Student: The target is a PqqD family protein from Eubacteriales: MKTKKGFLLRHLGDEAMVVAIGEASKSFNGMIRLNETGAFYWKELEQGATPEELVAKTLERYEGVDAETARRDVQAFLESIEVALESDGADH

The starting antibody Fv, with each chain numbered sequentially, is: VH: QVQLVQSGAEVKKPGSSVKVSCKASGGTSRGLIYSWVRQAPGQGLEYLGYILQKNGETNYNEKFKGRVTITADKSTSTAYMELSSLRSEDTAVYYCARSFEPGPNVTVIYIVWGQGTMVTVSS VL: DVVMTQSPLSLPVTLGQPASISCRSSQSLVDSNGENDLNWFQQRPGQSPRRLIYKNIYRASGVPDRFSGSGSGTDFTLKISRVEAEDVGVYYCMQEYQAPYTFGQGTKLEIK

Here is the predicted structure of the unmutated complex.
């Protein structure tokens, strides 16, 4: 899974935000606000990651997080940002 | 690309009911809020209520409490608004809107409006 | 219910001049995160509403930077730094602090 072209992560003070520019702004005229963990997930998705890879990286990054909690958080995150995710061509 | 397509215009008699549909095409199936807003001719926007798709929780503007029912069908990606005991004052364009519930690590601030459905109540 | 009161209800403006629209709520809109749960919508003639500002101060994607929101608590202002012909329409504030959500009466912006 990978973020769509034209969805740009920006830091505005202490917050991380994603805005759509160019062609992407025609399909999404909102904003995505991210906390520190959300920004971490977003940066991984900019490079391309599977849900399983994100879970694994969450467990490496944060002590005391169990796999079930990490899986639920990653799944909820991916569902929330579906509008900003590319189809990878394997999902037909 | 998410689009909301509402059912066609309706002409109703006082005392009857109307049910307007709002079908979403494309986009996610989760964390959705459907809201209904109306606008009488020459008047401002008036909020009717919302439904949380995930659990069916509704909240209605008290002005319409007892006359408005908002439902959603996840399997068809369609929300409905039913207004009963219609009066001439209920003549308005009825809009649906779709937005997202906040999540723990992300909040998507995004709203899509339907094209509106004209409901005319005439005696 | 939270009552939203806009002023003025009619706002004639000369092209290129600034415009200000006031919105007052019957109770504070500051949420648990310290943000104001206030939106501004624009409705151009014959169109569905579109959001300009959310959480009082953030512009929606694709909204020109001549639009800005300010204020806090119960008193809010939408400003247009230089009015353009395309800005004609009706402007609504809406609180999203407490259900049922409520709109102001609207402010009709016209070019003199």
């Amino acid at each position: 899974m990978k973020t769509k072209k034209g969805f740009l992560l920006r830091h505005l003070g202490d917050e991380a935000m994603v805005v759509a520019i160019g062609e992407a702004s025609k399909s999404f005229n909102g904003m995505i606000r991210l906390n520190e963990t959300g920004a971490f997930y977003w940066k991984e998705l900019e490079q391309g990651a599977t849900p399983e890879e994100l879970v694994a990286k969450t467990l490496e990054r944060y002590e005391g997080v169990d796999a079930e909690t990490a899986r639920r958080d990653v799944q909820a995150f991916l569902e929330s940002i579906e509008v900003a995710l590319e189809s990878d061509g394997a999902d037909h | 690309q998410v689009q909301l397509v509402q059912s066609g215009a309706e002409v109703k008699k006082p005392g009857s009911s109307v049910k307007v549909s709002c079908k979403a095409s494309g986009g996610t199936s989760r964390g959705l809020i459907y809201s209904w807003v109306r606008q009488a001719p020459g008047q401002g926007l008036e909020y009717l209520g919302y439904i949380l798709q995930k659990n069916g929780e509704t909240n209605y503007n008290e002005k319409f409490k007892g006359r408005v029912t908002i439902t959603a069908d996840k399997s068809t990606s369609t929300a409905y608004m039913e207004l009963s005991s219609l009066r001439s004052e209920d003549t308005a364009v009825y809009y649906c809107a779709r937005s997202f519930e906040p999540g723990p690590n992300v909040t998507v601030i995004y709203i899509v409006w339907g094209q509106g459905t004209m409901v005319t109540v005439s005696s | 219910d939270v009552v939203m009161t806009q002023s003025p209800l009619s706002l004639p403006v000369t092209l290129g001049q600034p415009a200000s629209i006031s919105c007052r709520s019957s109770q504070s809109l500051v949420d648990s995160n310290g943000e104001n749960d206030l939106n501004w919508f624009q409705q151009r003639p014959g169109q569905s509403p579109r959001r300009l500002i959310y959480k009082n101060i953030y512009r929606a994607s694709g909204v020109p930077d001549r639009f800005s929101g300010s204020g806090s608590g119960t008193d809010f202002t939408l400003k247009i730094s230089r009015v353009e012909a395309e800005d004609v329409g009706v402007y609504y504030c809406m609180q999203e602090y407490q259900a049922p959500y409520t709109f102001g009466q609207g402010t009709k912006l016209e070019i003199k």

Tutor: Every structure and binding outcome here comes from computation rather than experiment.

Student: Is heavy Asn105Ile predicted to be harmful or helpful?

Tutor: Harmful, apparently. In CDR-H3, asparagine rests against target Asn35 and Thr37 and hydrogen-bonds to Asn35 through both backbone and side chain. Isoleucine keeps the backbone bond and reaches target Phe77, but that probably cannot repay the lost side-chain bond. The starting design remains the parent sequence, the best so far, on which each trial builds.

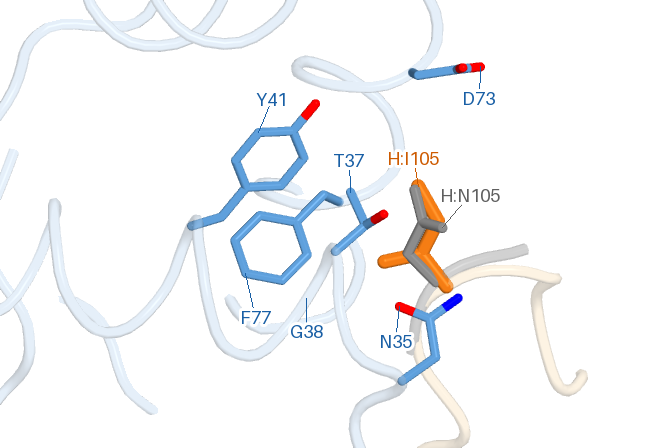
Heavy Asn105Ile near target Asn35, Thr37 and Phe77, with the old side chain gray, the new one orange and target residues blue. Throughout, dashed lines are the polar contacts of just the one model drawn; the text goes by what most predictions agree on, which may be fewer bonds.

Student: Would heavy Gly27Glu + heavy Tyr110Phe + light Glu35Arg + light Ser61Thr disrupt binding to the target?

Tutor: Yes, predicted binding is severely disrupted, and no reliable pose emerges. Light Glu35 forms a salt bridge with target Arg33, so arginine there may turn attraction into repulsion. Phenylalanine also lacks the hydroxyl that links heavy Tyr110 to the backbone of target Ser27. With four substitutions together, none can be singled out.

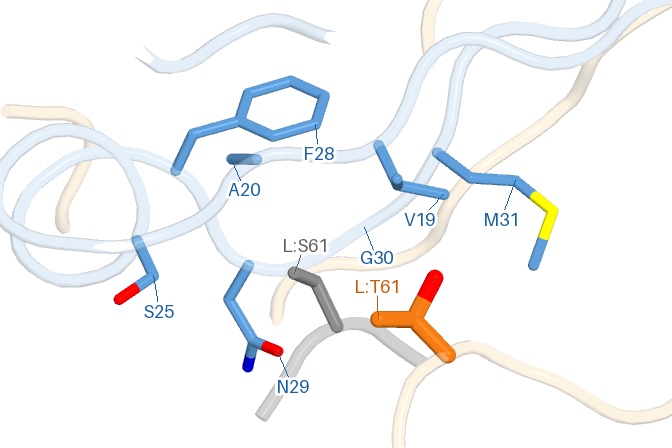
Light Ser61Thr beside target Ala20, Asn29 and Gly30.

Student: Is the computed effect of light Tyr58Asn on affinity positive, negative, or null?

Tutor: Negative. This CDR-L2 tyrosine lies against target Met17. A small polar asparagine probably loses that hydrophobic contact, though the variant's placement is uncertain.

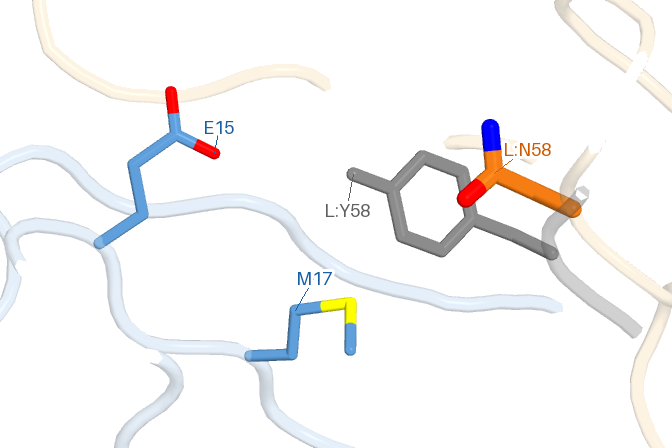
Light Tyr58Asn with target Glu15 and Met17.

Student: What binding outcome is expected for heavy Val108Lys relative to the parent sequence?

Tutor: Likely much impaired. Valine in CDR-H3 nestles against target Phe28 and Ile32. The variant has no dependable model, but a long, charged side chain seems ill suited to that nonpolar patch.

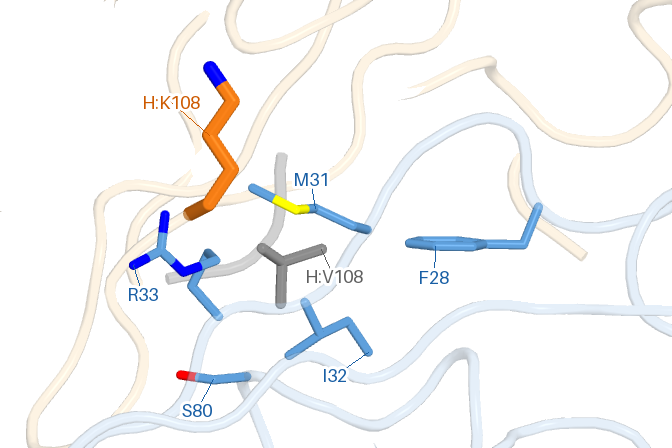
Heavy Val108Lys near target Phe28 and Ile32.

Student: Does heavy Asn105Pro compromise binding relative to the parent sequence?

Tutor: Yes, badly, the prediction says. Proline has neither asparagine's side-chain amide nor a backbone NH, and it restricts the loop's shape. Both hydrogen bonds to target Asn35 may therefore suffer, although the new contacts are unresolved.

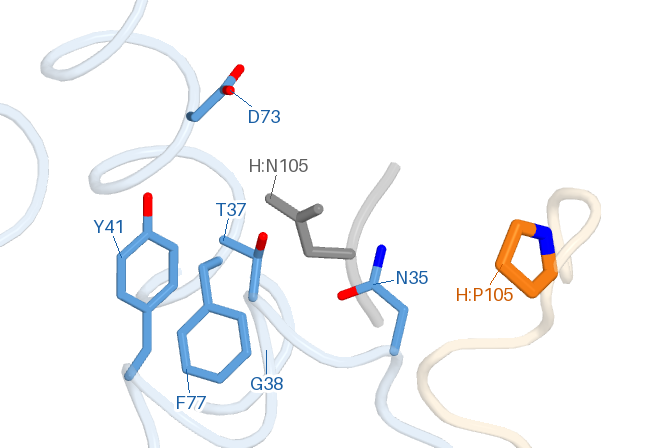
Heavy Asn105Pro laid onto the parent's pose, near target Asn35 and Thr37.

Student: Should we expect light Ser61Arg to be harmful or helpful?

Tutor: Very harmful, apparently. This CDR-L2 serine hydrogen-bonds to the backbone of target Ala20 and pairs backbone to backbone with target Asn29. Arginine may be too bulky for such a close approach, but there is no trustworthy pose to check.

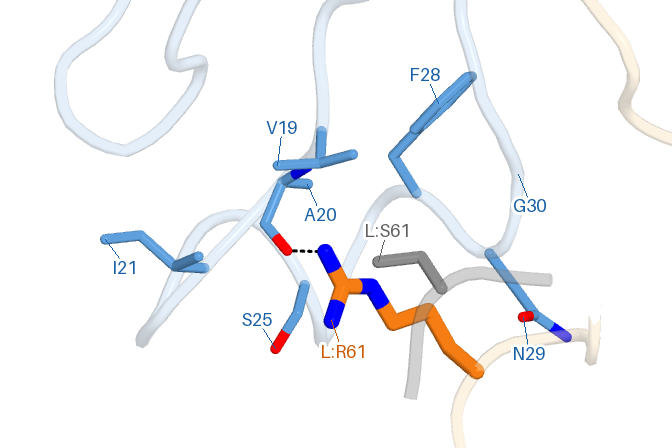
Light Ser61Arg among target Ala20, Phe28 and Asn29.

Student: Would heavy Val106Met disrupt binding?

Tutor: Yes, modelled binding falls sharply. This CDR-H3 valine fits against target Leu34 and Phe77, while the methionine variant cannot be placed with confidence. Both residues are hydrophobic, which suggests that length and shape matter here too.

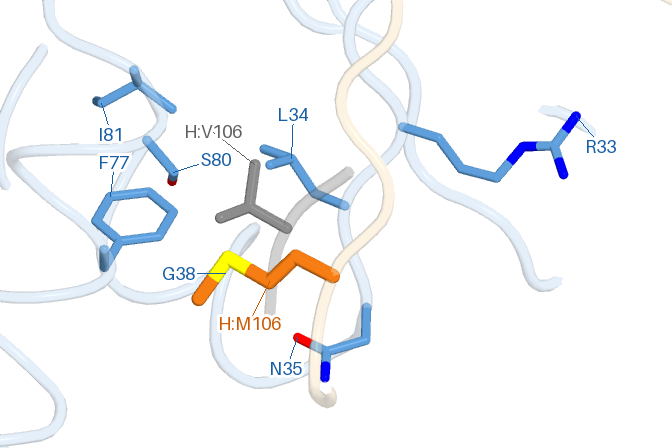
Heavy Val106Met beside target Leu34, Phe77 and Ser80.

Student: Is the predicted effect of heavy Gly27Tyr + heavy Pro104Thr + heavy Thr107Gln + heavy Tyr110Met positive, negative, or null?

Tutor: Strongly negative. In the parent sequence, heavy Pro104 and Thr107 make backbone hydrogen bonds to target Asn35 and Arg33, and heavy Tyr110 leans on target Phe28. Changing all three could unsettle CDR-H3, but without a credible structure the cause stays open.

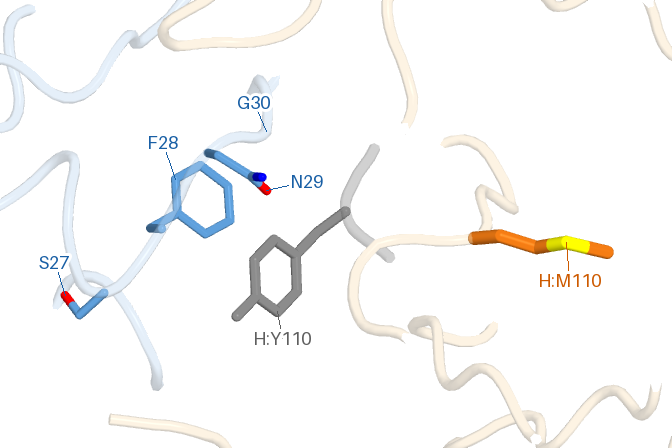
Heavy Tyr110Met overlaid on the parent's pose, near target Ser27 and Phe28.

Student: What is the expected outcome of light Tyr58Lys?

Tutor: Likely far weaker binding than the parent sequence. The ring that meets target Met17 is gone, and the new arrangement is uncertain. Taken with asparagine, lysine suggests that this site prefers a hydrophobic side chain.

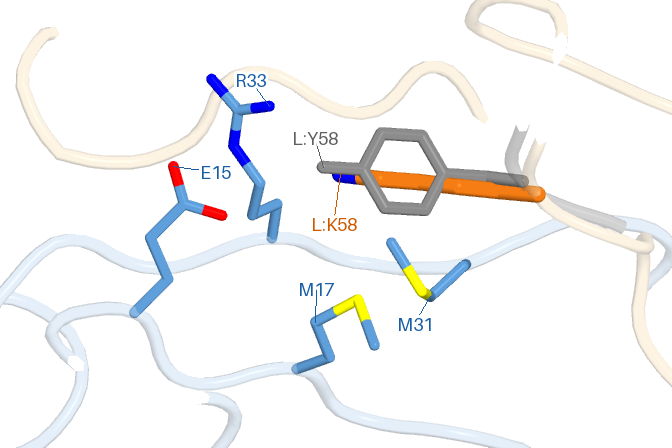
Light Tyr58Lys with target Glu15, Met17, Met31 and Arg33.

Student: Does heavy Thr28Arg + heavy Ser29Tyr + heavy Val106Glu + light Ser61Val compromise binding?

Tutor: Yes, the predicted loss is large, with no convincing pose. The two original CDR-H1 residues only graze target Glu82. Glutamate would bring charge toward target Leu34 and Phe77, and light Val61 lacks serine's hydrogen-bonding hydroxyl. Either could contribute, but neither is isolated.

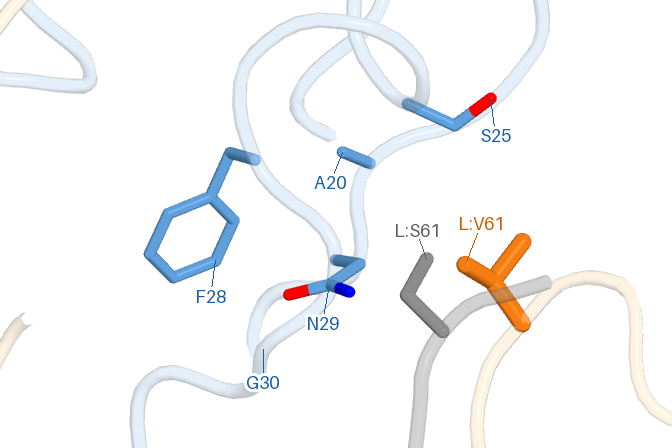
Light Ser61Val laid onto the parent's pose, beside target Ala20 and Asn29.

Student: Is heavy Thr107Asp harmful or helpful in the predictions?

Tutor: Helpful, apparently, so it joins the parent sequence. This CDR-H3 position keeps its backbone hydrogen bond with target Arg33, and light Lys55 now lies near that arginine. A negative charge plausibly suits these positive surroundings, but the aspartate shows no salt bridge, so the contacts alone do not explain the gain.

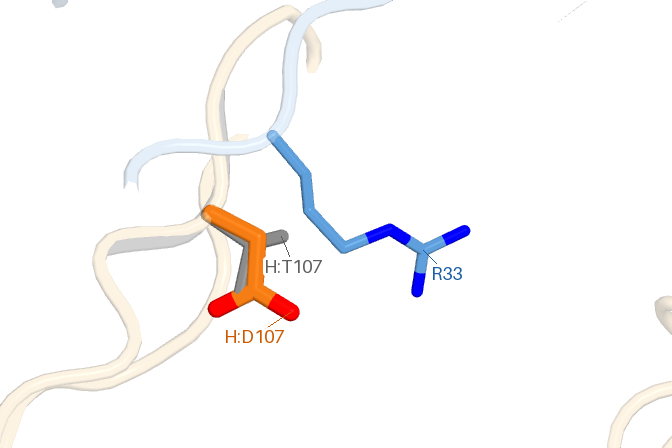
Heavy Thr107Asp next to target Arg33.

Student: Would light Tyr58Ile disrupt binding?

Tutor: No, it enhances predicted binding and is carried forward. In the current parent, tyrosine hydrogen-bonds to target Glu15 and touches target Met17 and Met31. Isoleucine instead rests on target Arg33, and light Lys55 no longer sits close to that like charge. Compact nonpolar packing and less repulsion may outweigh the lost contacts.

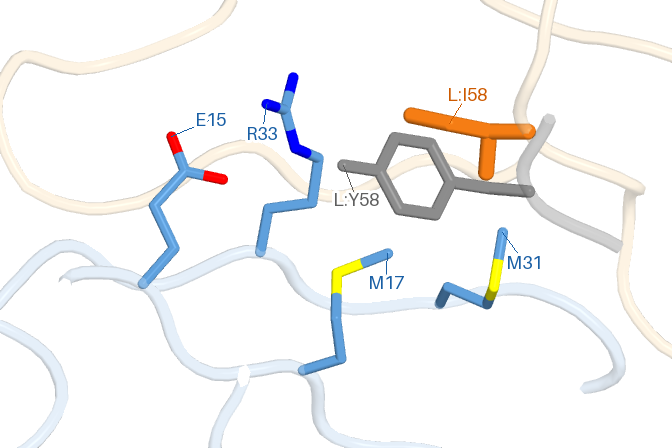
Light Tyr58Ile among target Glu15, Met17, Met31 and Arg33.

Student: Is the modelled effect of heavy Ser29Phe on affinity positive, negative, or null?

Tutor: Roughly null, so the parent sequence stays. This CDR-H1 position trades a backbone hydrogen bond to target Glu82 for packing against target Glu82 and Val83, seemingly an even exchange.

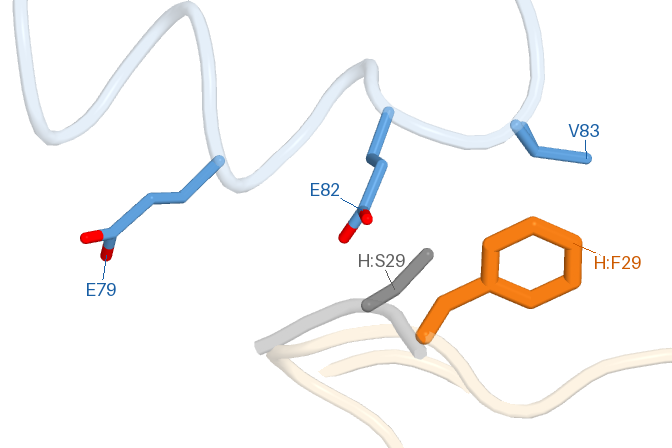
Heavy Ser29Phe near target Glu79, Glu82 and Val83.

Student: What outcome is expected for heavy Thr28Tyr + heavy Asp107Val + heavy Ile109Phe + light Ile58Tyr?

Tutor: Likely impaired relative to the parent sequence. Heavy position 28 swaps a hydrogen bond to target Glu82 for packing, while heavy 107 and 109 keep their backbone bonds to target Arg33 and Met31. Light Tyr58 returns to target Met17 and Met31. Losing two earlier helpful substitutions may explain the decline, though their shares cannot be separated.

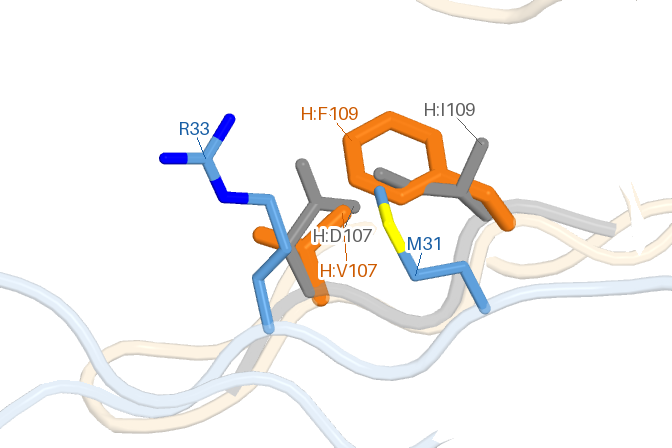
Heavy Ile109Phe + heavy Asp107Val with target Met31 and Arg33.

Student: Does heavy Ser29Phe + heavy Gly31Ala + heavy Phe100Tyr + light Ser61Asn compromise binding?

Tutor: No, it is a predicted improvement, and all four enter the parent sequence. Light Ser61 by now contacts only target Gly30, whereas asparagine spans target Asn29 to Met31 and hydrogen-bonds to the Asn29 backbone. Heavy Phe29 covers target Glu82 and Val83, and heavy Ala31 and Tyr100 brush the helix around target Ser80. Since heavy Ser29Phe alone is neutral, the gain probably needs at least one of the others.

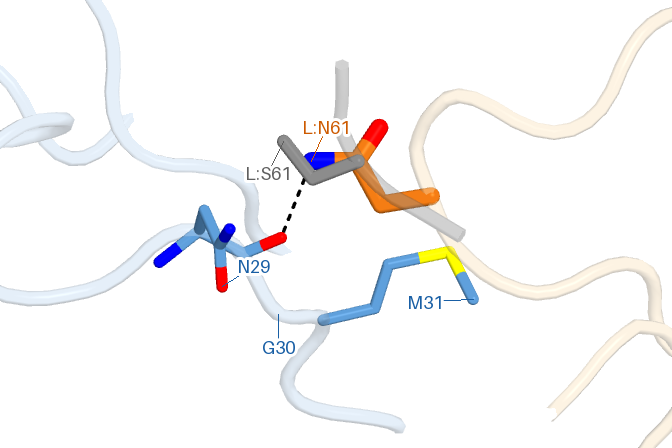
Light Ser61Asn beside target Asn29, Gly30 and Met31.

Student: Is heavy Phe29Ser + heavy Tyr100Phe + heavy Tyr110Phe + light Asn61Ser predicted to be harmful or helpful?

Tutor: Very harmful, apparently. Heavy positions 29 and 100 lose touch with target Val83, heavy 110 with target Asn29, and light 61 with target Met31. Three of these reverse the previous trial's substitutions, and the small packing losses may add up.

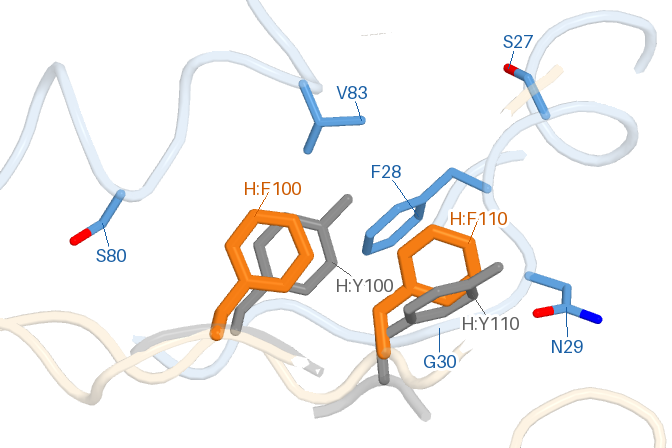
Heavy Tyr110Phe + heavy Tyr100Phe near target Phe28, Asn29, Ser80 and Val83.

Student: Would heavy Tyr110Gly disrupt binding?

Tutor: No, computed binding looks undisturbed, and the parent sequence keeps tyrosine. Its ring lies along target Phe28, Asn29 and Gly30, while glycine scarcely reaches Gly30. However, heavy Tyr100 now meets target Phe28, and the backbone of heavy Gly103 bonds to target Ser80, which may compensate.

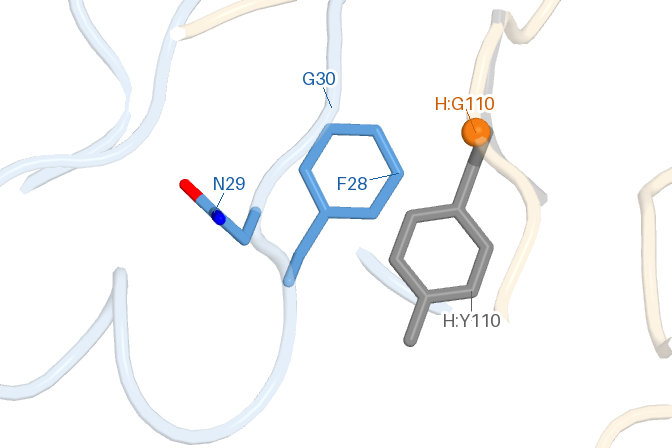
Heavy Tyr110Gly with target Phe28, Asn29 and Gly30.

Student: Is the expected effect of heavy Asn105Val on affinity positive, negative, or null?

Tutor: Strongly negative, so it is not kept. Like isoleucine and proline, valine cannot make the side-chain hydrogen bond to target Asn35, a plausible shared cause. With no settled pose, it is unclear why valine costs more than isoleucine does.

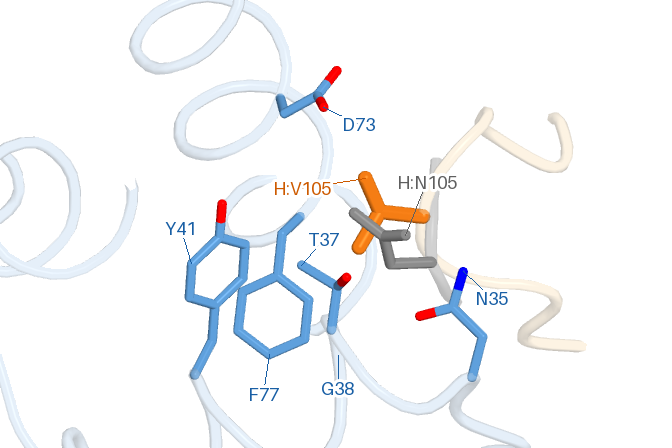
Heavy Asn105Val near target Asn35, Thr37 and Phe77.

Student: Which design ranks best overall?

Tutor: The one with heavy Ser29Phe + heavy Gly31Ala + heavy Phe100Tyr + heavy Thr107Asp + light Tyr58Ile + light Ser61Asn. Its interface is confidently modelled, and it is predicted to bind far better than the start.

Its sequence is: VH: QVQLVQSGAEVKKPGSSVKVSCKASGGTFRALIYSWVRQAPGQGLEYLGYILQKNGETNYNEKFKGRVTITADKSTSTAYMELSSLRSEDTAVYYCARSYEPGPNVDVIYIVWGQGTMVTVSS VL: DVVMTQSPLSLPVTLGQPASISCRSSQSLVDSNGENDLNWFQQRPGQSPRRLIYKNIIRANGVPDRFSGSGSGTDFTLKISRVEAEDVGVYYCMQEYQAPYTFGQGTKLEIK

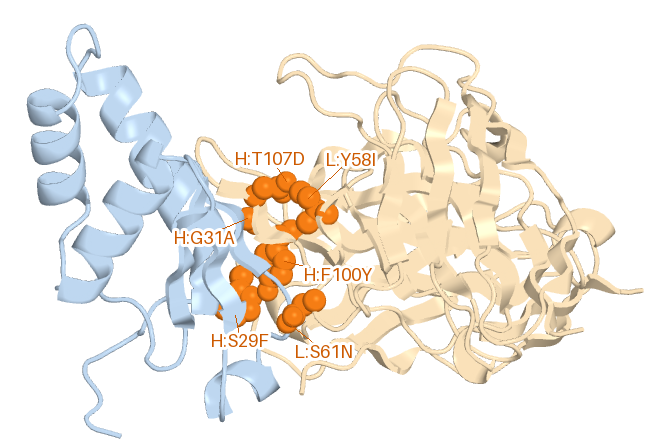
The whole final complex, with the target pale blue, the binder pale orange and side chains that differ from the start as orange spheres.

Student: What does this target want from a binder?

Tutor: The predictions favor a CDR-H3 whose backbone at heavy 105, 107 and 109 pairs with target Asn35, Arg33 and Met31. Along that stretch they prefer hydrogen-bonding asparagine at heavy 105, compact valines at heavy 106 and 108, and aspartate at heavy 107. Target Arg33 also takes a salt bridge from light Glu35 and nonpolar packing from light Ile58. Light 61 seems to suit a small polar residue, with asparagine favored as part of a group, while the ring at heavy 110 looks dispensable in the final design.

They disfavor nonpolar replacements at heavy 105, long or charged side chains in place of the two valines, asparagine or lysine at light 58, and arginine at light 61.